Single replacements in a minibinder against a Bacillaceae HNH homing endonuclease

Target, an HNH homing endonuclease from Bacillaceae: MKNHVLNQIEGSESGRFKNAVRFINEKTMLIYCMNHKLDIFDVIIDIEDLPRIVERYSSIYVNDKGYAYGNVRKANRKEQLHRFIIGGTKEGYVCHHRNGISLDNRKSNLNEISFADNLRAARKSNAKSGFRNVYTSRNGKFQVRVTMNGKTKNFGTYPTAEEANEIAIVKRKEMYGNLEGGDVVCY

Starting minibinder: LEKLQKLLEFVFGMDDDEAPEAYKIAKKAFKDMLKTTTDPETRKIIEILIEFIEIQEKHIKESNQ

A model of the two together, with the target as the first chain:
Amino acid sequence: MKNHVLNQIEGSESGRFKNAVRFINEKTMLIYCMNHKLDIFDVIIDIEDLPRIVERYSSIYVNDKGYAYGNVRKANRKEQLHRFIIGGTKEGYVCHHRNGISLDNRKSNLNEISFADNLRAARKSNAKSGFRNVYTSRNGKFQVRVTMNGKTKNFGTYPTAEEANEIAIVKRKEMYGNLEGGDVVCY
Amino acid sequence: LEKLQKLLEFVFGMDDDEAPEAYKIAKKAFKDMLKTTTDPETRKIIEILIEFIEIQEKHIKESNQ
């Protein structure tokens, strides 16, 4: 049990891909992944990307921020899965998950936008964040609050809604993951 | 899609010692299905699964070298 989890999280030199996969529909698969706490996550990909993922990575895992990473074969190296899927990130550009779900790595959900366009999109949106558990503050910053059992915890204030949303995703999973299961899967 | 998923579960249910034989069985089953499948989307999925198995077979052989 622990050795299998360590192989998925830290990688392995042994040959075959360590994660199980499941069809959702004719274009989409789940990769079943864990984090270091053994929480189970559904990482969503296009079926057409499966061969190149298994060729490069021995396993896929979820980091503390709720992003999918791959352990590069025969290397002590970990890479962001979404960057691999879109072919890297051009200088001055960032990768953006359109629906705000960091584990949804279908190409239709991934997008390169410039830093300038990212800033314009943030200004164009109302000061209200549009992200679950992300609240605007008076100073133009974004606060993460998560409520469980009627108690609200504040997990800090961040300069952008996207940064705050990354934290909100992680904190929701930490607080609700054992109780709600598959909360990270979005179709 | 159900038959394809069951073949995948068969492959993933095998330990490392059993996996090479399971890959042979699953690959043959996929190739046989391809002979009778006419739907272009389903054919593409089967071809992707065959490629997936061949990549797995390659990596197992490299590990044993």

All complex structures here are predicted, and every effect on binding is computed from them rather than measured.

Trial 1. Tyr23→Trp is predicted to be deleterious relative to the starting design, which remains the incumbent. In the binder's second helix, Tyr23 only grazes target Arg16, whereas the larger indole lies against it. An aromatic ring beside an arginine is often a good pairing, so the contacts do not explain the loss.

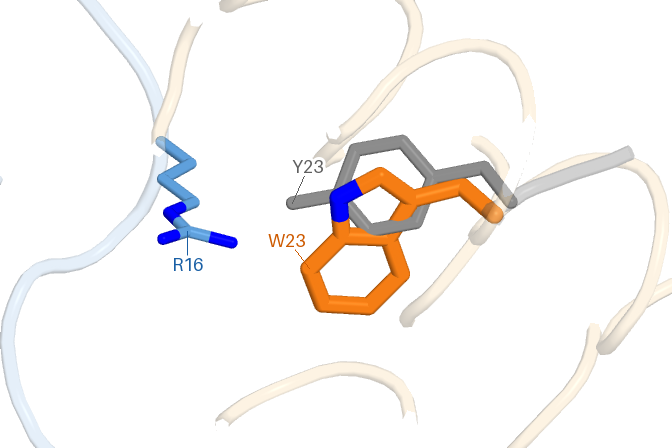
Tyr23→Trp beside target Arg16, with the old side chain in gray, the new one in orange and the target in blue. Each close-up shows one of several predicted models, with close polar atoms joined by dashes; some don't hold up in repeat predictions, and the text doesn't count them.

Trial 2. Ile48→Asn is strongly disfavored by the calculation. From the binder's third helix, Ile48 rests against target Ile47, Glu48 and Pro51, a helical patch that offers considerable nonpolar surface. With asparagine, the binder cannot be placed reliably on the target, so there are no new contacts to read. A polar amide probably makes a poor substitute for a branched hydrocarbon here, since it must shed water to occupy the patch. The incumbent keeps Ile48.

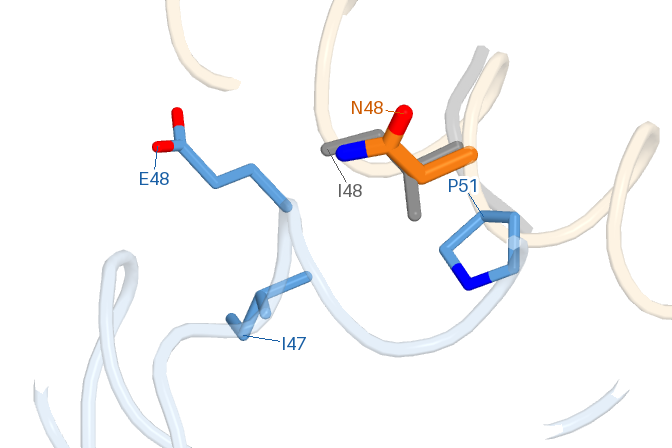
Ile48→Asn with target Ile47, Glu48 and Pro51.

Trial 3. With Leu49→Asp, predicted affinity decreases sharply. Binder Leu49, also in the third helix, lies against the ring of target Phe23, and the aspartate variant yields no trustworthy bound arrangement. In the incumbent, that ring is also contacted by binder Leu1, Leu4, Leu8 and Ile45. The likely problem is the cost of putting a charged carboxylate into this hydrophobic cluster. Leu49 is retained.

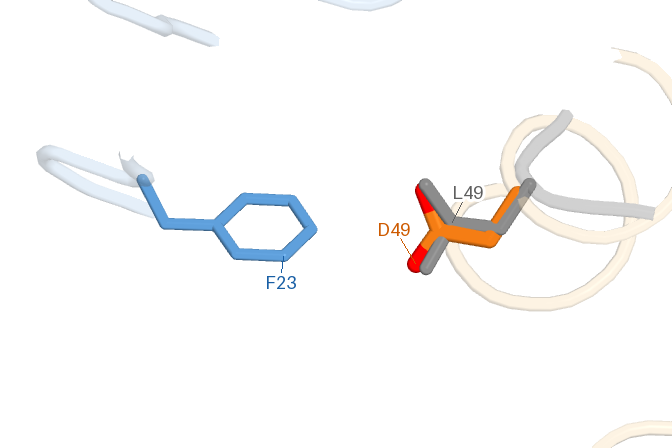
Leu49→Asp near target Phe23, with the variant superimposed on the incumbent's pose.

Trial 4. Glu62→Asp is predicted to be neutral. Near the end of the binder's third helix, Glu62 makes only marginal contact with target Lys74, and the shorter aspartate does the same. The charge is conserved and there is little contact to lose, which may be why the change in length goes unnoticed. The incumbent stands.

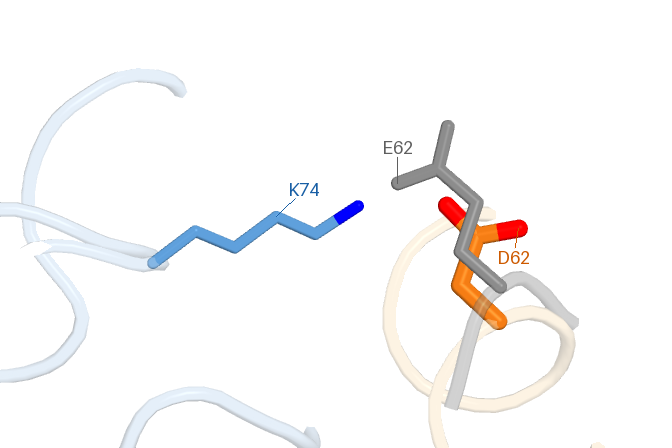
Glu62→Asp next to target Lys74.

Trial 5. Phe12→Ala is predicted to be beneficial, and the variant becomes the incumbent. In the binder's first helix, Phe12 covers target Asn19, Ala20 and Val21. Alanine gives up that packing, and its backbone forms a hydrogen bond with target His4. Elsewhere, binder Leu1 gains contact with target Glu26, and binder Asp16 with target Ser14. Changes so far apart suggest that removing the bulky ring lets the binder settle a little differently. A side chain can evidently touch the target without being the best occupant of its position.

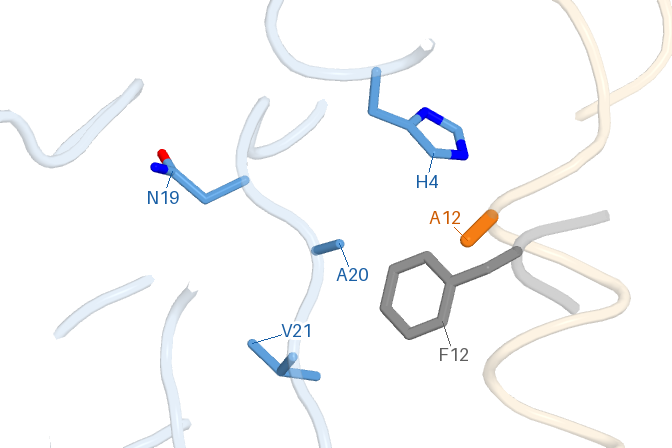
Phe12→Ala with target His4, Asn19, Ala20 and Val21.

Trial 6. His59→Phe leaves predicted affinity about where it is in the incumbent, which now carries Ala12. In the third helix, binder His59 sits against target Gly15, Glu55 and Arg73 and forms a hydrogen bond with that arginine. Phenylalanine preserves the packing but cannot make the bond. Either the bond contributes little or the more hydrophobic ring compensates for it. His59 stays.

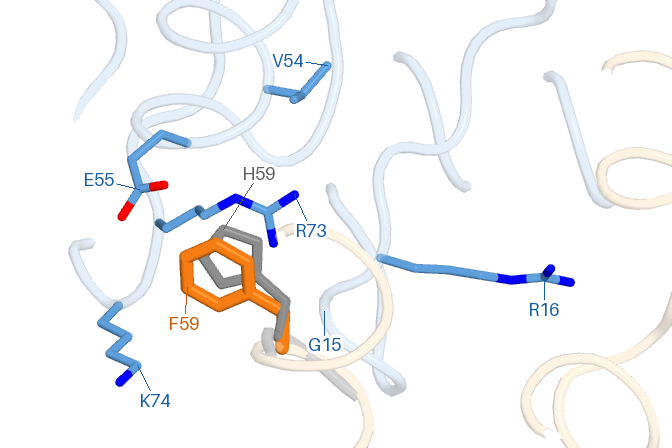
His59→Phe among target residues including Gly15, Glu55 and Arg73.

Trial 7. The calculation is essentially indifferent to Gln56→Asn. Binder Gln56, in the third helix, touches target Arg16 and Phe17 and hydrogen-bonds to the Phe17 backbone. The shorter amide keeps that bond and the Arg16 contact but no longer packs against Phe17. The backbone of binder Val11 gains a bond to target Arg16, while binder Ala12 loses its bond to target His4, and binder Asp16 and Ser63 lose contacts with target Ser14. The preserved amide bond may be what matters most, or the gains and losses may cancel. The replacement is not adopted.

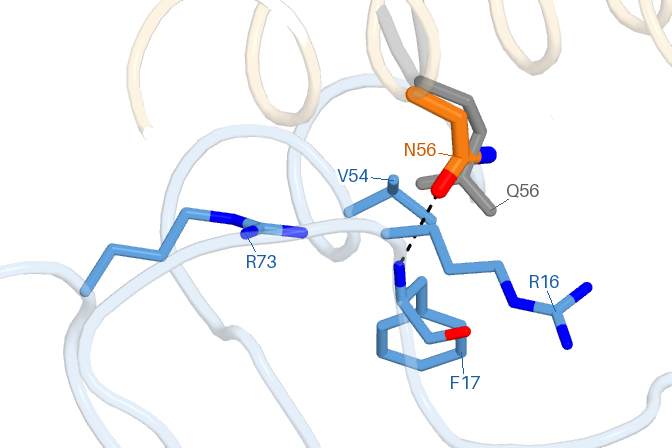
Gln56→Asn with target Arg16, Phe17, Val54 and Arg73.

Trial 8. On Ile45→Lys, the modelled interface deteriorates severely. Ile45, in the binder's third helix, contacts both target Phe23 and Glu26. Lysine stays against Glu26 and forms a salt bridge with it, but abandons Phe23. Binder Leu1 also loses target Glu26, and binder Ala12 loses its bond to target His4. The new charge pair apparently cannot pay for disturbing the nonpolar cover around Phe23, and the incumbent keeps Ile45.

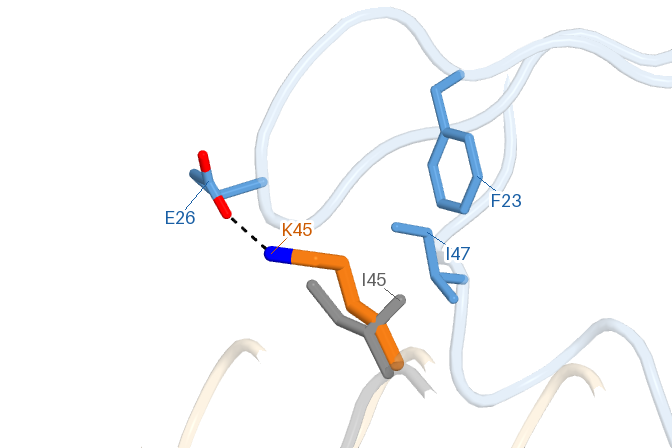
Ile45→Lys with target Phe23, Glu26 and Ile47.

Trial 9. Asp16→Leu is predicted to be highly deleterious. At the start of the binder's second helix, Asp16 touches target Ser14 and forms a salt bridge with target Arg16. The leucine variant has no dependable docked structure. Leucine offers neither charge nor side-chain hydrogen bonds, so it plausibly suits this polar target loop badly, although the trial does not separate the effects of charge, polarity and shape. Asp16 is kept.

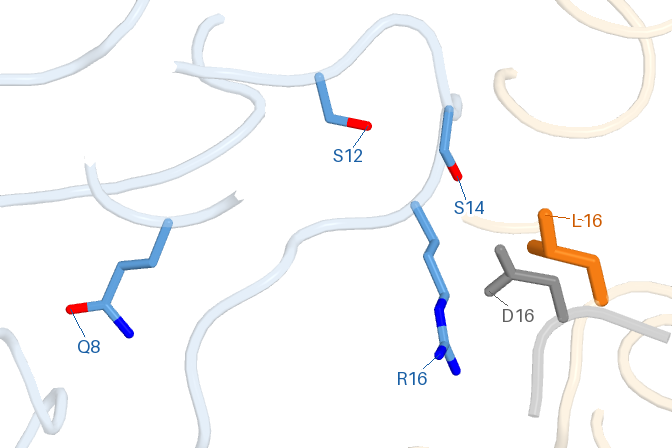
Asp16→Leu with target Gln8, Ser12, Ser14 and Arg16.

Trial 10. Predicted affinity decreases with Leu49→Phe. Binder Leu49 contacts target Phe23, and phenylalanine keeps that contact while extending to target Met29 and Leu50. The wider reach brings no benefit, perhaps because the rigid ring crowds the site. The penalty is smaller than for aspartate, and together the variants suggest that the position needs a nonpolar side chain of about leucine's size and shape. The incumbent is unchanged.

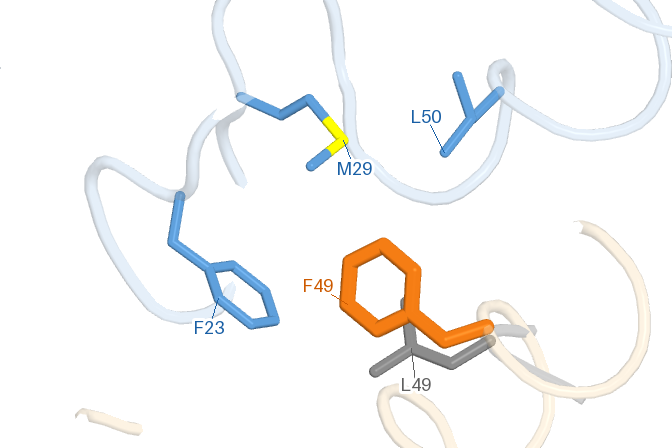
Leu49→Phe with target Phe23, Met29 and Leu50.

Trial 11. Ala19→Leu is favored by the calculation and joins Ala12 in the incumbent. At this position in the binder's second helix, both residues contact target Arg16, but leucine can offer more surface to the arginine's long side chain. The backbone of binder Ala12 gains a hydrogen bond to that arginine, while binder Tyr23 and Ile60 lose touch with it. One reading is that leucine holds the arginine in a better position, closer to the binder's backbone.

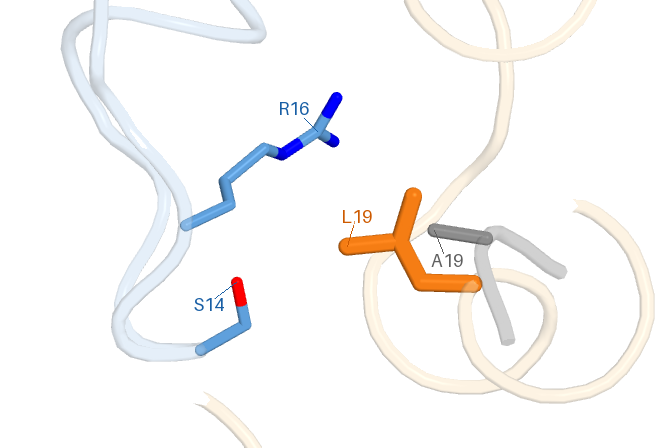
Ala19→Leu beside target Ser14 and Arg16.

Trial 12. Phe52→Tyr is predicted to be deleterious against the new incumbent. In the middle of the binder's third helix, Phe52 lies on target Leu50 and Val54, as does tyrosine. Binder Gln56 gains contact with target Arg16, and binder Asp16 loses a hydrogen bond that it makes to target Ser12 in the incumbent. The added hydroxyl may be a poor fit, in bulk or polarity, beside these aliphatic residues. Phe52 remains.

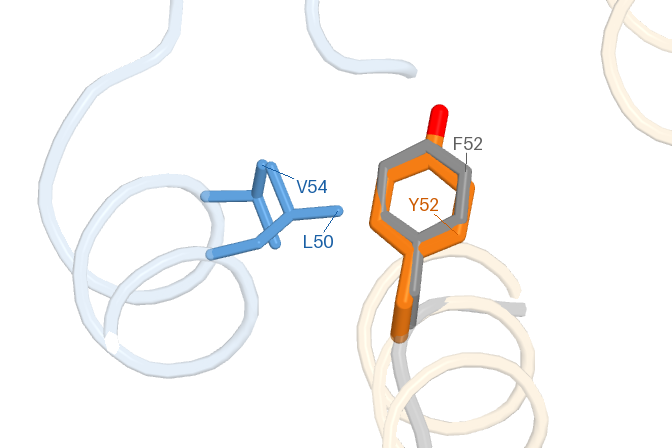
Phe52→Tyr with target Leu50 and Val54.

Trial 13. With Phe52→Trp, the modelled interface deteriorates as well. The indole still contacts target Leu50 and Val54, but the surroundings shift. The backbone bond to target Arg16 passes from binder Ala12 to Val11, binder Gln56 and Ile60 pick up target Val54 and Gly15 respectively, and binder His59 loses its bond to target Arg73. Tyrosine and tryptophan both add size and a polar group, so the patch seems best matched to a plain phenyl ring, which the incumbent retains.

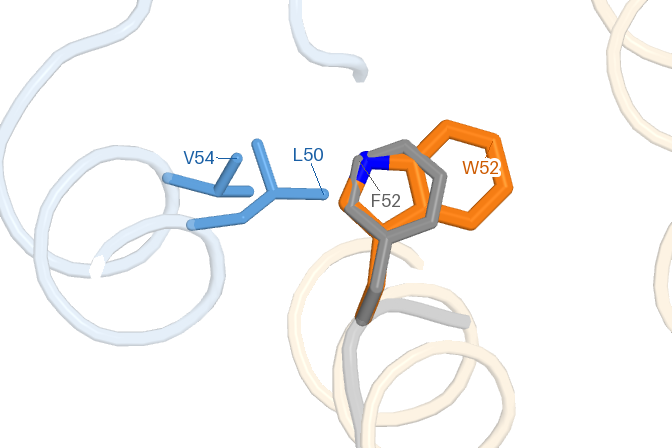
Phe52→Trp with target Leu50 and Val54.

Trial 14. Leu1→Gln brings a large decrease in predicted affinity. Although it is the binder's first residue and lies outside the helix, Leu1 spans target Phe23, Asn25 and Glu26. Glutamine keeps only Phe23. Binder Gln5 also loses a bond to the backbone of target Val21, and binder Asp16 lets go of target Ser12 and Ser14. New contacts from binder Val11 and Gln56 to target Arg16, and from binder Ile60 to target Gly15, do not make up the difference. Leucine probably closes off the edge of the cluster around Phe23, and it is kept.

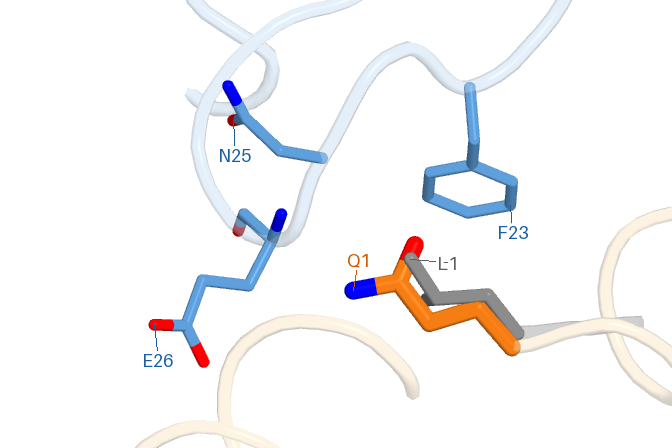
Leu1→Gln with target Phe23, Asn25 and Glu26.

Trial 15. Lys58→Gln is disfavored by the calculation. From the binder's third helix, Lys58 forms a salt bridge with target Glu55, whereas neutral glutamine finds no lasting partner. Binder His59 loses its bond to target Arg73, and binder Asp16 its contacts with target Ser12 and Ser14, while binder Val11 and Ile60 gain target Arg16 and Gly15 respectively. The lost charge pair is the simplest explanation, though the other shifts may contribute. Lys58 stays in the incumbent.

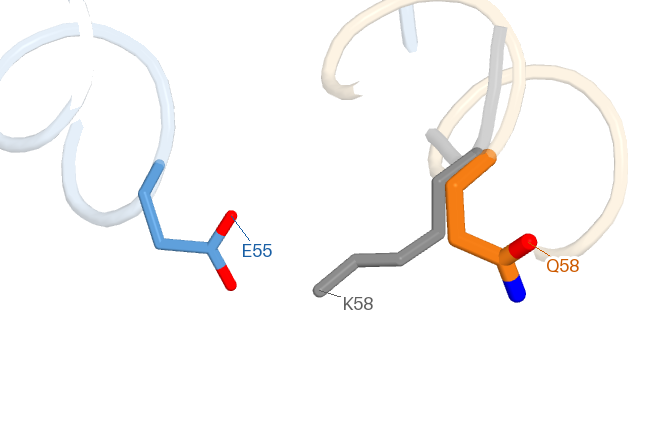
Lys58→Gln near target Glu55.

Trial 16. With Leu4→Pro, predicted affinity increases, and the replacement is carried forward with Ala12 and Leu19. Proline, like leucine, touches target Phe23. Along the binder's first helix, Leu8 gains contact with target Val21, Glu9 recovers a salt bridge with target Arg22 seen in the starting design, and the Val11 backbone bonds to target Arg16. Binder Gln5 loses its bond to the target Val21 backbone, and binder Asp16 its salt bridge with target Arg16, so that bridge appears dispensable. Proline usually disrupts helices but is tolerated in their first turn, where its missing amide hydrogen matters less. Here it may stiffen the start of the helix and adjust how it lies along the target strand.

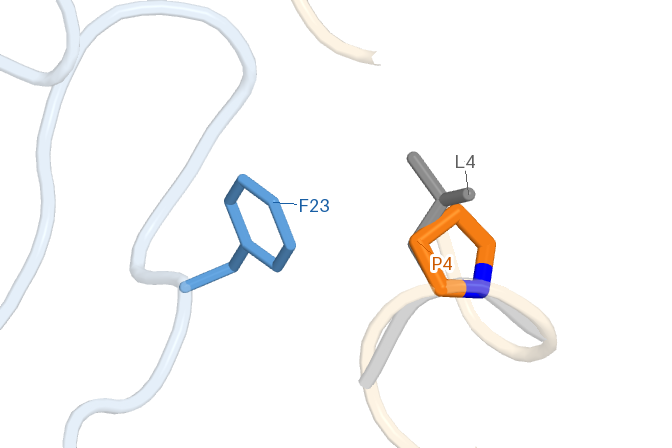
Leu4→Pro beside target Phe23.

Trial 17. Ser63→Asn is predicted to be neutral. At the end of the binder's third helix, Ser63 just brushes target Ser14 and Gly15. Asparagine packs against both and hydrogen-bonds to the backbone of target Glu13 and Ser14, and the salt bridge between binder Asp16 and target Arg16 returns. These additions bring no clear gain, possibly because polar bonds at the rim largely replace bonds to water. The incumbent keeps Ser63.

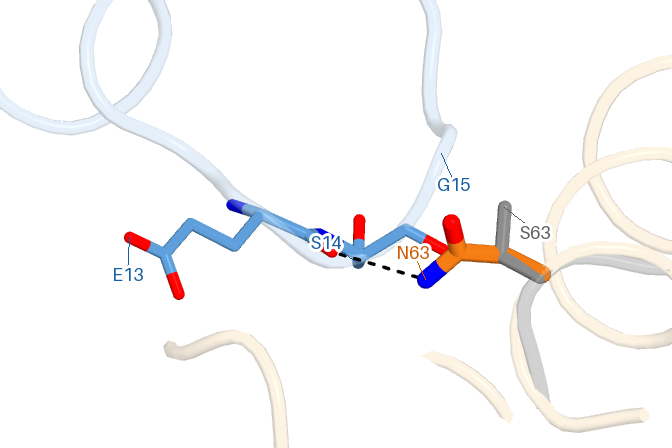
Ser63→Asn with target Glu13, Ser14 and Gly15.

The best design overall carries Leu4→Pro + Phe12→Ala + Ala19→Leu. The calculation favors it by a wide margin over the starting design, and its interface is predicted with confidence.

Final minibinder: LEKPQKLLEFVAGMDDDELPEAYKIAKKAFKDMLKTTTDPETRKIIEILIEFIEIQEKHIKESNQ

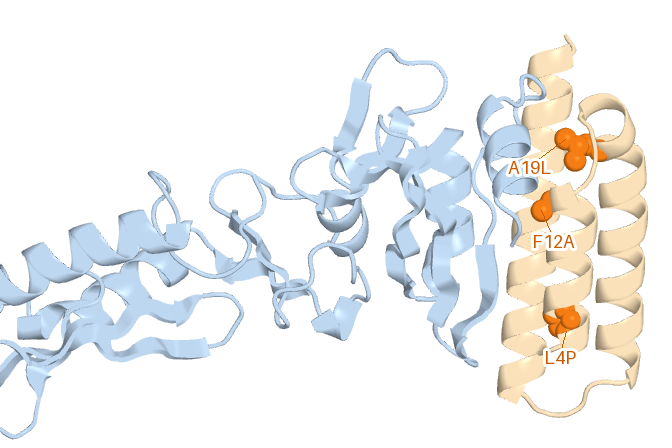
The whole final complex, with the target in pale blue, the binder in pale orange and the side chains of binder Pro4, Ala12 and Leu19 as orange spheres.

The predictions favor a binder that surrounds target Phe23 with nonpolar side chains and continues that surface over target Ile47, Leu50, Pro51 and Val54. Binder Leu1, Ile45 and Leu49 serve the first patch, alongside Pro4 and the untested Leu8, while Ile48 and Phe52 serve the second. Medium-sized aliphatic residues are preferred at binder positions 1, 45, 48 and 49, and an unadorned phenyl ring at 52. In the first helix, proline is favored over leucine at position 4, and alanine over phenylalanine at 12.

At the target loop from Ser12 to Phe17, the predictions favor mixed chemistry: binder Asp16 to hydrogen-bond with the loop, Leu19 to lie against target Arg16, and backbone groups to bond with that arginine. A positive charge at binder position 58 suits target Glu55. There is more freedom at binder positions 56, 59, 62 and 63, where the replacements tried make little computed difference.

The changes to avoid most, by these predictions, are polar or charged residues at binder positions 1, 45, 48 and 49, even where a salt bridge results, and a hydrophobic residue in place of Asp16. Enlarging the side chain at 49 or 52, putting tryptophan at 23 and removing the charge at 58 carry smaller but clear predicted costs.